Client: The target is a carboxypeptidase regulatory-like domain-containing protein from Planctopirus, possibly just one domain of it: MFRSMFVAFVCSALLMNAGCGSADRGPQAQLTGKVTFSGQPVPEGVVQLSKVGGGAGASANISADGSFSVVLVDPLPPGEYLVLIVPPTIEDNSNPNSPPVQKPKEMEQIPPRYGNAKTSPLKVTLKEGANTADFALEPEKK
The starting binder is a nanobody, numbered sequentially along the chain: QVQLQESGGGLVQPGGSLRLSCAASGTTRSLIKMGWYRQAPGKERELVASILGLFDTDYAESVEGRFTISRDNVKNTLYLQMNSLKPEDTAMYYCRDEFSGSWGQGTQVTVSS

Predicted structure:
Amino acid sequence: MFRSMFVAFVCSALLMNAGCGSADRGPQAQLTGKVTFSGQPVPEGVVQLSKVGGGAGASANISADGSFSVVLVDPLPPGEYLVLIVPPTIEDNSNPNSPPVQKPKEMEQIPPRYGNAKTSPLKVTLKEGANTADFALEPEKK
Amino acid sequence: QVQLQESGGGLVQPGGSLRLSCAASGTTRSLIKMGWYRQAPGKERELVASILGLFDTDYAESVEGRFTISRDNVKNTLYLQMNSLKPEDTAMYYCRDEFSGSWGQGTQVTVSS
Repeated sequence: MFRSMFVAFVCSALLMNAGCGSADRGPQAQLTGKVTFSGQPVPEGVVQLSKVGGGAGASANISADGSFSVVLVDPLPPGEYLVLIVPPTIEDNSNPNSPPVQKPKEMEQIPPRYGNAKTSPLKVTLKEGANTADFALEPEKK
Repeated sequence: QVQLQESGGGLVQPGGSLRLSCAASGTTRSLIKMGWYRQAPGKERELVASILGLFDTDYAESVEGRFTISRDNVKNTLYLQMNSLKPEDTAMYYCRDEFSGSWGQGTQVTVSS
């Protein structure tokens, strides 16, 4: 009359322990918006946020209509963020004597200054909860 | 949570080259600043190279000019090209997402005759 059910024992422990802690990390912010160049959508690339003072950051791909969304499971703390806009990388296989290297795709729509932390003029201040900001990129000065 | 997996380590002769890769998966939206670290037996883990975005790189003095950090922001992969390898480069190499603090499990690099 004694059936040992030790084999079915594993699933219940995982369920009890997995639900114990919430992933609440304090105040959270999310950001959506669009990236344009001379009034037109930037069709690809990455929006990158780096918190001033360090310690936090996030990125999102730019969709074909120029939209991006930095939302989700790992939310941003509120505060001031430096914004970088970078092109996607591509592989350069032109030298057969070396491994492929990654380089940024050349894009007129993403002037290089926006992709460099020392030169990007873009900033955003995030409040707790949902934020919206658009980034209008400008050509390099002549 | 981001998950990081290094690869590309191995045994190489002095003067040789290796290319390390760090594949990122899971929640990758925090991947803005990343780094390569190494730990030799009996030594503290040390920063080798870091990258912020695509263009802002820093290197330990001992590897500058020989190692190049780069990334593929489409595949979410971090790279370390290691040239002119020396026996003192022998270590376990780790990638790190600097903002979340997540580490990979490491890949061994051994430079020996």
How does it sit on the target?

Consultant: Treat every structure and every change in binding here as a computed prediction, not a measurement. In the model, the nanobody uses all three CDRs and a stretch of framework. In CDR1, the binder's Arg29 pairs backbone to backbone with target Ser59 and lies against Leu72, Val73 and Asp74, while Ile32 covers Gln48, Gly57, Ala58 and Ser59. In CDR2, Leu54 rests on Val86 and Thr89, Phe55 on Pro104 and Gly115, and Asp56 on Asn116 and Ala117, with its side chain hydrogen-bonded to the backbone of Ala117. CDR3 adds Phe99, against Ala56 and Gly57. From the framework, Asp72 and Asn73 hydrogen-bond around target Thr89, Val74 touches Pro88, Lys75 forms a salt bridge with Glu91, and Tyr79 meets Gln102. This design is the first parent, and each mutant is compared with the parent of the moment.

Client: Start with CDR2. Would D56N be considered an affinity-maturing change?

Consultant: No, it is predicted to erode affinity, and by a large margin. In the parent, Asp56 touches target Asn116 and Ala117 and bonds to the Ala117 backbone. With Asn56, the model doesn't settle on a dependable arrangement, so there are no new contacts to compare. The swap removes a negative charge and keeps nearly the same size, which doesn't by itself explain so large a drop. The parent is unchanged.

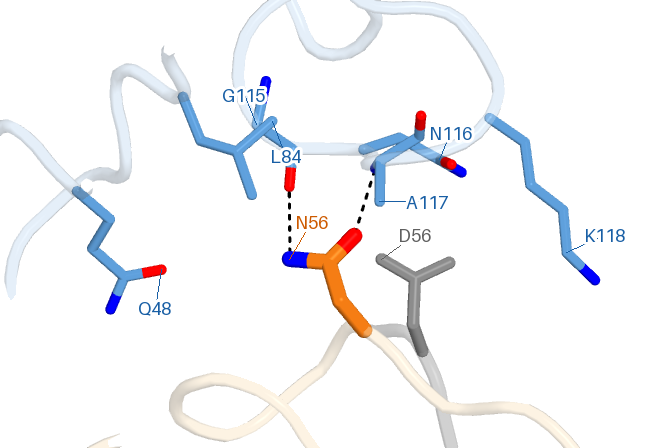
Close-up of D56N near target residues Asn116, Ala117 and Lys118, with the old side chain in gray, the new one in orange and the target's residues in blue. Each close-up shows one of several predicted models, with close polar atoms joined by dashes; the text goes by what most predictions agree on, which may be fewer bonds.

Client: Next to it in the same loop is Gly53. Could G53Q cost the binder some of its grip on the target?

Consultant: Yes, the grip is predicted to loosen a great deal. Gly53 has no side chain and only grazes target Gln48 and Leu84. Gln53 puts a long polar chain there, and the modelled complex loses its reliable placement. A likely reason is size: the loop seems to pass too close to the target for a bulky addition. The parent stays as it is.

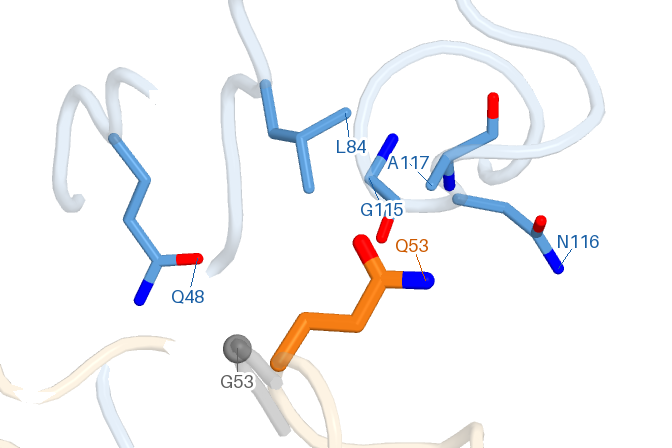
Close-up of G53Q with target residues Gln48, Leu84, Gly115, Asn116 and Ala117.

Client: And an aromatic at that position? Is this binder a worse binder after G53Y than the parent is?

Consultant: Yes, it is expected to bind much worse. The same glycine, with its light touch on Gln48 and Leu84, gives way to a large ring, and again no trustworthy pose emerges. Tyrosine often serves well in nanobody loops, but here its bulk probably has nowhere to go. The parent holds.

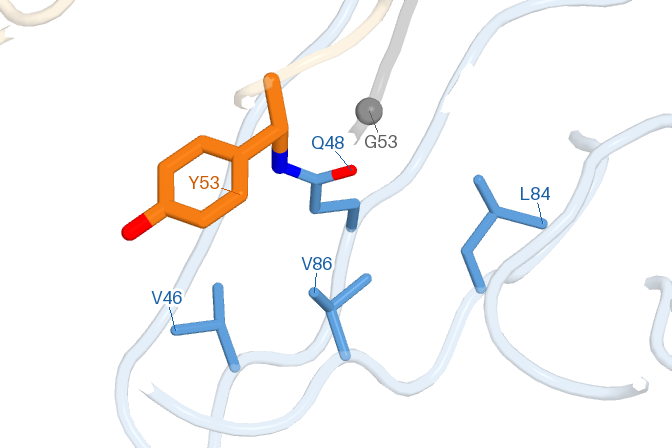
Close-up of G53Y with target residues Val46, Gln48, Leu84 and Val86.

Client: Move to CDR1. Imagine a version of this binder that differs from the parent only by R29L. How would its affinity for the target compare?

Consultant: Lower than the parent's, by prediction, though the drop is plain rather than drastic. Leu29 keeps the backbone pairing with target Ser59 and even gains a further hydrogen bond from its own backbone to that residue. Its side chain still reaches Leu72 but no longer touches Val73 or Asp74. Losing a long, positively charged side chain beside an acidic residue plausibly accounts for the cost. The parent is kept.

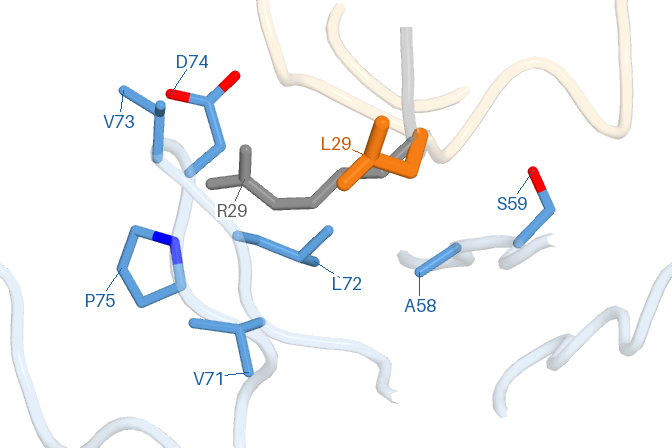
Close-up of R29L with target residues Ser59, Leu72, Val73 and Asp74.

Client: Back in CDR2, suppose L54H were introduced into the binder. What would happen to its binding?

Consultant: It would probably weaken severely, according to the models. Leu54 is a greasy side chain lying on target Val86 and Thr89. His54 is more polar, and the complex no longer resolves into a confident arrangement. The likely reason is that a polar ring is a poor replacement for an aliphatic chain against valine. The parent remains.

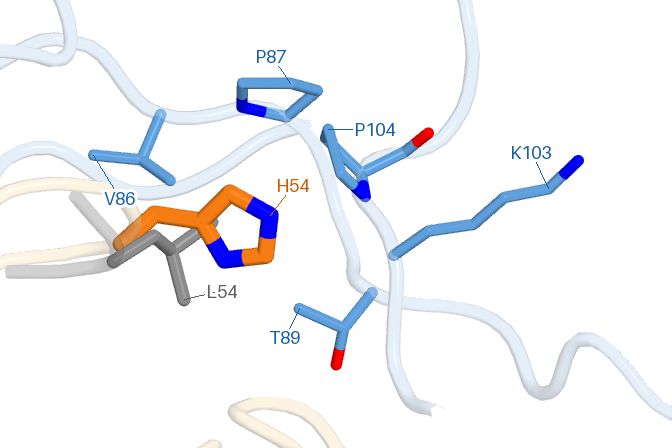
Close-up of L54H with target residues Val86, Pro87, Thr89 and Pro104.

Client: In CDR1 again, does L31E weaken binding?

Consultant: Yes, it does, and the predicted loss is large. Leu31 makes only slight contact with target Gln48 and Ser59. Glu31 swaps that hydrophobic side chain for a negative charge, and the model can't place the binder with any certainty. Burying a charge near the interface without a partner may be the problem, but with no reliable pose that remains a guess. The parent is unchanged.

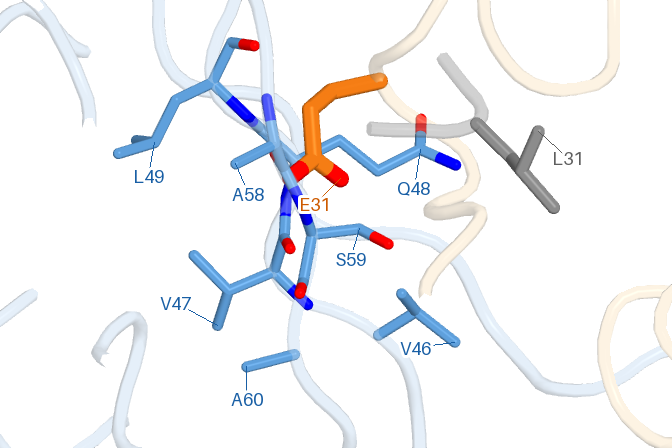
Close-up of L31E, laid onto the earlier design's pose, with target residues Gln48, Ala58 and Ser59.

Client: Now Phe55, at the heart of CDR2. Would F55Y be considered an affinity-maturing change?

Consultant: Yes, it is predicted to mature affinity, and strongly. Tyr55 keeps the ring where Phe55 had it, against target Pro104 and Gly115. Elsewhere, the binder's framework Arg19 gains a side-chain hydrogen bond to the backbone of Pro100. Tyrosine keeps the aromatic surface and adds a polar hydroxyl, which may suit a partly exposed edge, though the contacts show no new bond from Tyr55 itself. This mutant becomes the parent, so Tyr55 is carried forward.

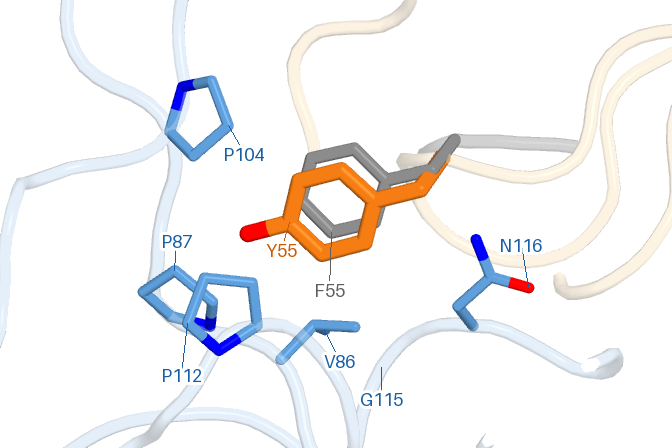
Close-up of F55Y with target residues Pro104, Gly115 and Asn116.

Client: Try the same kind of swap in CDR3, on top of Tyr55. Could F99Y cost the binder some of its grip on the target?

Consultant: No, the grip is predicted to stay about as before. In the parent, Phe99 rests on target Ser50, Ala56 and Gly57. Tyr99 keeps all three contacts and adds a hydrogen bond to Ser50. The gain from that bond may be offset by the cost of stripping water from the hydroxyl. With no clear advantage, the parent keeps Phe99.

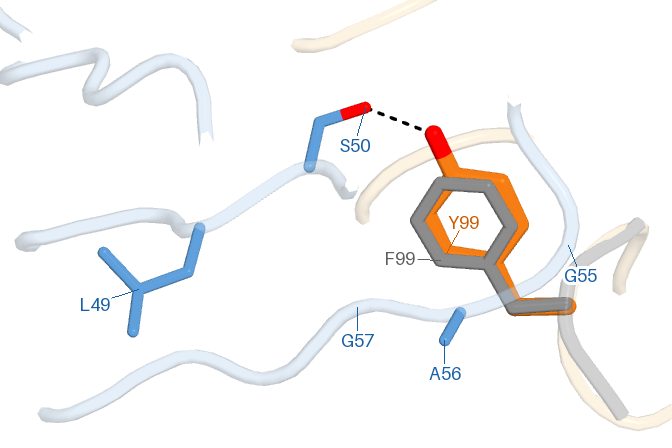
Close-up of F99Y with target residues Ser50, Ala56 and Gly57.

Client: Return to position 56, now with Tyr55 beside it. Is this binder a worse binder after D56N than the parent is?

Consultant: No, it is predicted to bind better, by a clear margin. Asn56 keeps the contacts with target Asn116 and Ala117 and the hydrogen bond to the Ala117 backbone, and it adds a hydrogen bond to the side chain of Asn116. Neighbouring Tyr55 now touches Asn116 too. A neutral amide probably matches the target's own amide better than a carboxylate does. The same mutation is predicted to be harmful next to Phe55, so its value seems to depend on its surroundings. The parent now carries Tyr55 and Asn56.

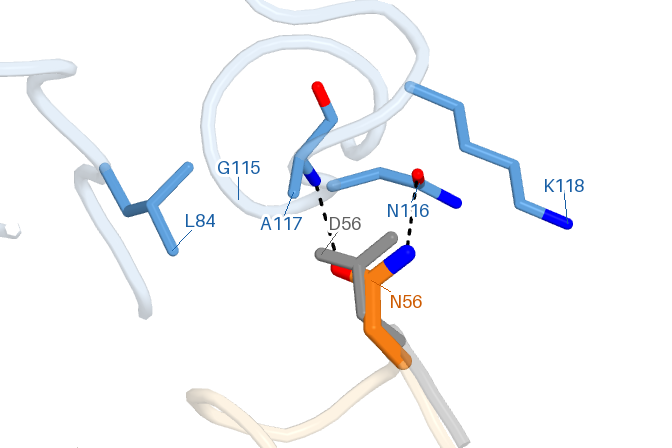
Close-up of D56N beside Tyr55, with target residues Gly115, Asn116, Ala117 and Lys118.

Client: Stay there. Imagine a version of this binder that differs from the parent only by N56H. How would its affinity for the target compare?

Consultant: Much lower than the parent's, by prediction. His56 touches target Ala117 and Lys118 but loses both side-chain hydrogen bonds, the one to Asn116 and the one to the Ala117 backbone, along with its packing against Asn116. The ring is bulkier than the compact amide and apparently can't take its place. Asn56 stays in the parent.

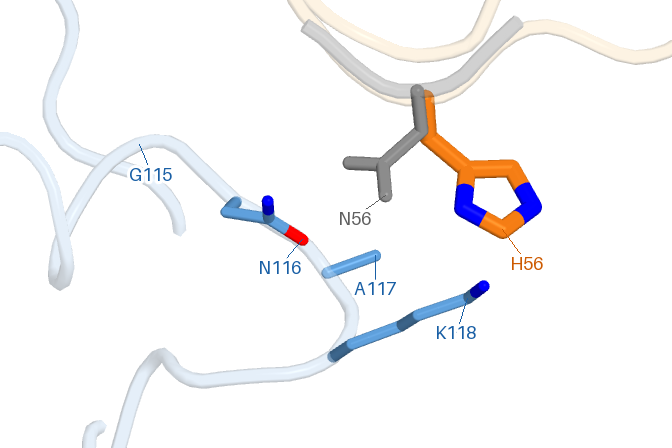
Close-up of N56H with target residues Asn116, Ala117 and Lys118.

Client: For CDR3, suppose F99L were introduced into the binder. What would happen to its binding?

Consultant: It would probably weaken, to a plain but not extreme degree in the predictions. Leu99 still covers target Ala56 and Gly57 but lets go of Ser50. Leu54 picks up a contact with Pro87, which evidently doesn't make up for it. The smaller, non-aromatic side chain likely covers less of this surface than a flat ring. The parent keeps Phe99.

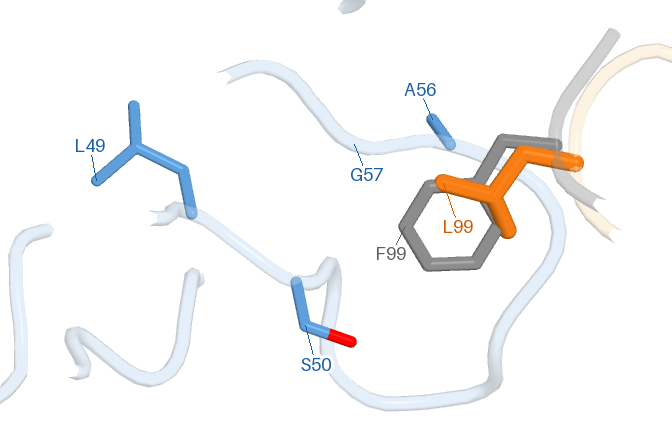
Close-up of F99L with target residues Ser50, Ala56 and Gly57.

Client: Gly53 again, this time with a short acidic side chain. Does G53D weaken binding?

Consultant: Yes, it does, and the predicted loss is large. Asp53 actually gains contacts: it touches target Asn116, and its side chain hydrogen-bonds to the backbone of Ala117. But Asn56 shifts from packing on Asn116 to packing on Lys118, and Arg29 gives up its backbone hydrogen bonds with Ser59, only partly replaced by one from Ser30. The added side chain seems to push neighbours out of place. The parent retains Gly53.

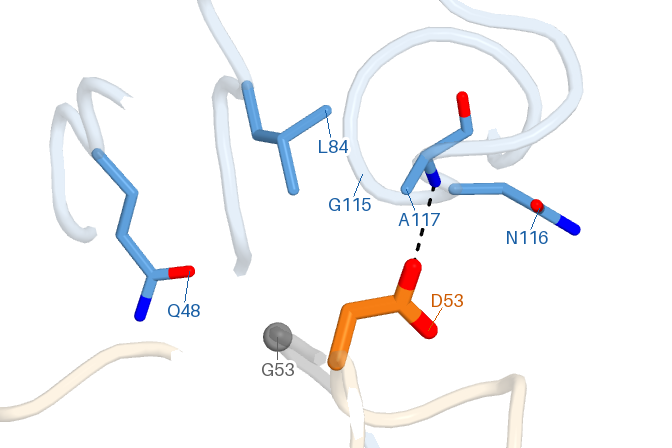
Close-up of G53D with target residues Gln48, Leu84, Asn116 and Ala117.

Client: On to Ile32 in CDR1. Would I32F be considered an affinity-maturing change?

Consultant: No, it is predicted to erode affinity heavily. Ile32 sits on target Gln48, Gly57, Ala58 and Ser59. Phe32 keeps Gln48 but turns to Leu49, Ser50 and Leu84, leaving the other three. Arg29 also loses one of its backbone hydrogen bonds to Ser59, while Leu54 gains Pro87. The ring is probably too large for the spot the isoleucine fills. The parent is unchanged.

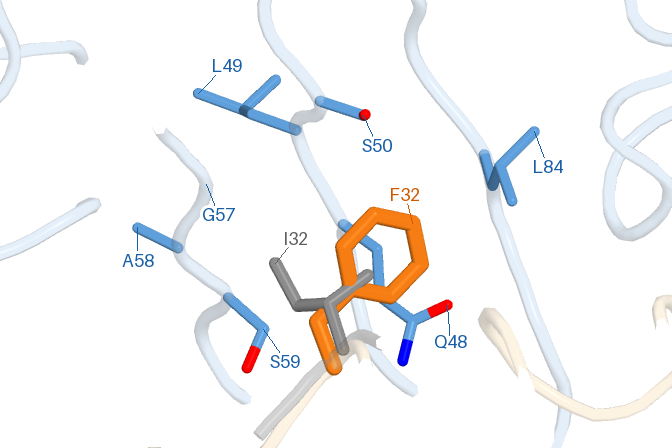
Close-up of I32F with target residues Gln48, Leu49, Ser50, Ala58 and Leu84.

Client: One more aromatic at position 56. Could N56Y cost the binder some of its grip on the target?

Consultant: Yes, the grip is predicted to loosen greatly. Tyr56 rests on target Ala117 and Lys118, but the hydrogen bonds to Asn116 and to the Ala117 backbone are gone, as is the packing on Asn116. Leu52 gains a contact with Ala117, which doesn't rescue the mutant. As with histidine, a large ring seems a poor stand-in for a small amide. The parent keeps Asn56.

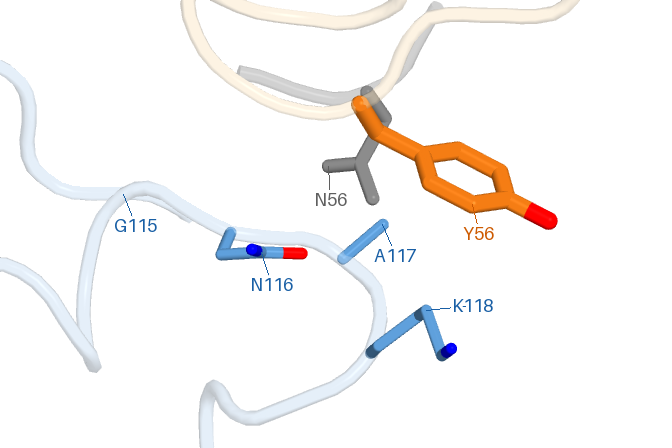
Close-up of N56Y with target residues Asn116, Ala117 and Lys118.

Client: Ser30 in CDR1 hasn't come up as a mutation yet. Is this binder a worse binder after S30K than the parent is?

Consultant: Yes, it is expected to bind much worse. Ser30 merely brushes target Gly57. Lys30 brings a long, charged side chain, and the modelled complex becomes too uncertain to read contacts from. Size or charge could be at fault, and the prediction can't separate them. The parent still has Ser30.

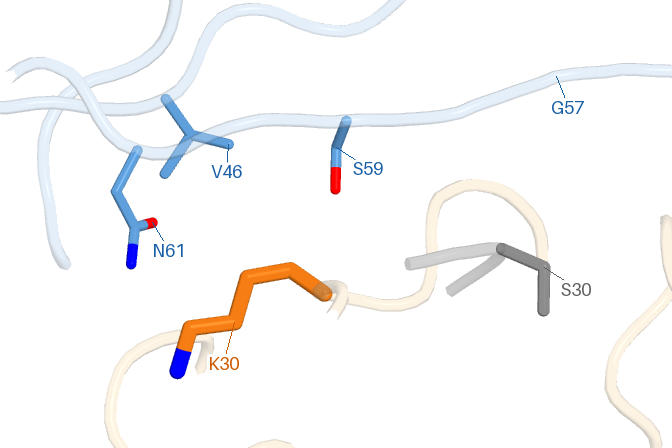
Close-up of S30K, laid onto the earlier design's pose, with target residues Val46, Gly57, Ser59 and Asn61.

Client: Back to position 32, with a smaller side chain. Imagine a version of this binder that differs from the parent only by I32V. How would its affinity for the target compare?

Consultant: Higher than the parent's, by a clear margin in the predictions. Val32 stays on target Gln48, Ala58 and Ser59 and gives up only Gly57. Around it, Leu52 now reaches Leu84 and Phe99 reaches Gly55. A slightly slimmer aliphatic side chain may let the neighbouring loops settle closer. This mutant becomes the parent.

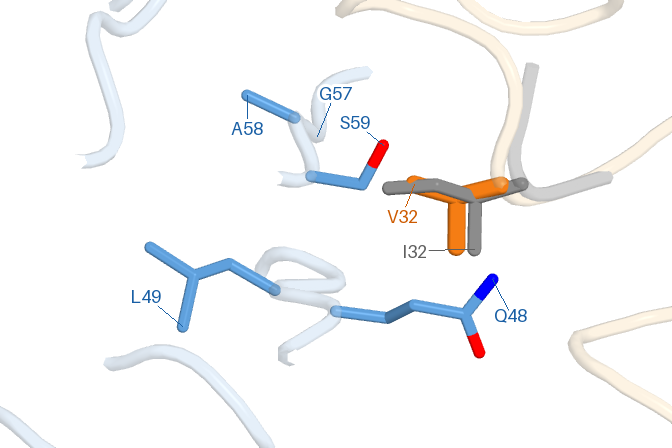
Close-up of I32V with target residues Gln48, Gly57, Ala58 and Ser59.

Client: Which design is the overall best, then?

Consultant: The last parent, which carries F55Y, D56N and I32V and is predicted to bind far better than the starting design: QVQLQESGGGLVQPGGSLRLSCAASGTTRSLVKMGWYRQAPGKERELVASILGLYNTDYAESVEGRFTISRDNVKNTLYLQMNSLKPEDTAMYYCRDEFSGSWGQGTQVTVSS

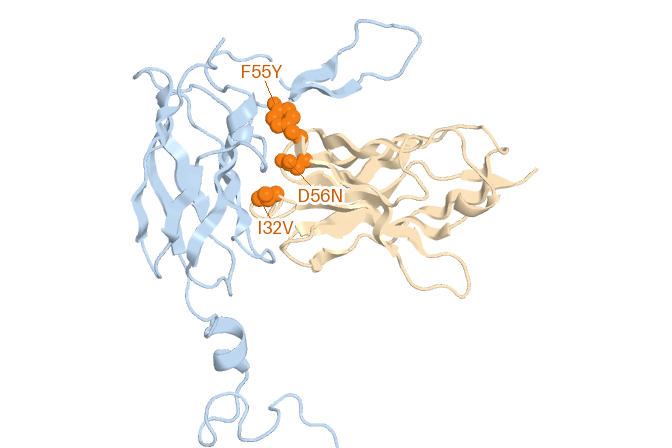
The whole final complex, with the target in pale blue, the binder in pale orange and the side chains that differ from the start as orange spheres.

Client: What does this target want from a binder?

Consultant: The predictions favor a close-fitting CDR2 at the centre. Position 55 wants an aromatic, with tyrosine preferred to phenylalanine, against target Pro104 and Gly115. Position 56 wants a small side chain that can hydrogen-bond to Asn116 and the Ala117 backbone. Asparagine is favored once Tyr55 is present, but not beside Phe55, and histidine and tyrosine are both disfavored. Position 54 favors leucine over histidine against Val86 and Thr89. Position 53 should stay glycine, since glutamine, tyrosine and aspartate are all predicted to be costly, even when aspartate makes new bonds.

In CDR1, position 32 wants a modest aliphatic: valine over isoleucine, and either over phenylalanine. Arg29 is better kept than changed to leucine, and the models speak against glutamate at 31 and lysine at 30. In CDR3, position 99 wants an aromatic ring over Ala56 and Gly57; phenylalanine and tyrosine come out about equal, and leucine falls behind. The framework contacts of Asp72 and Asn73 around Thr89 persist in the final model, but no mutation tests them, so their importance is only presumed.

Above all, avoid bulk or charge where the binder merely skims the target, and don't count a new contact as a gain until its effect on the neighbours is clear.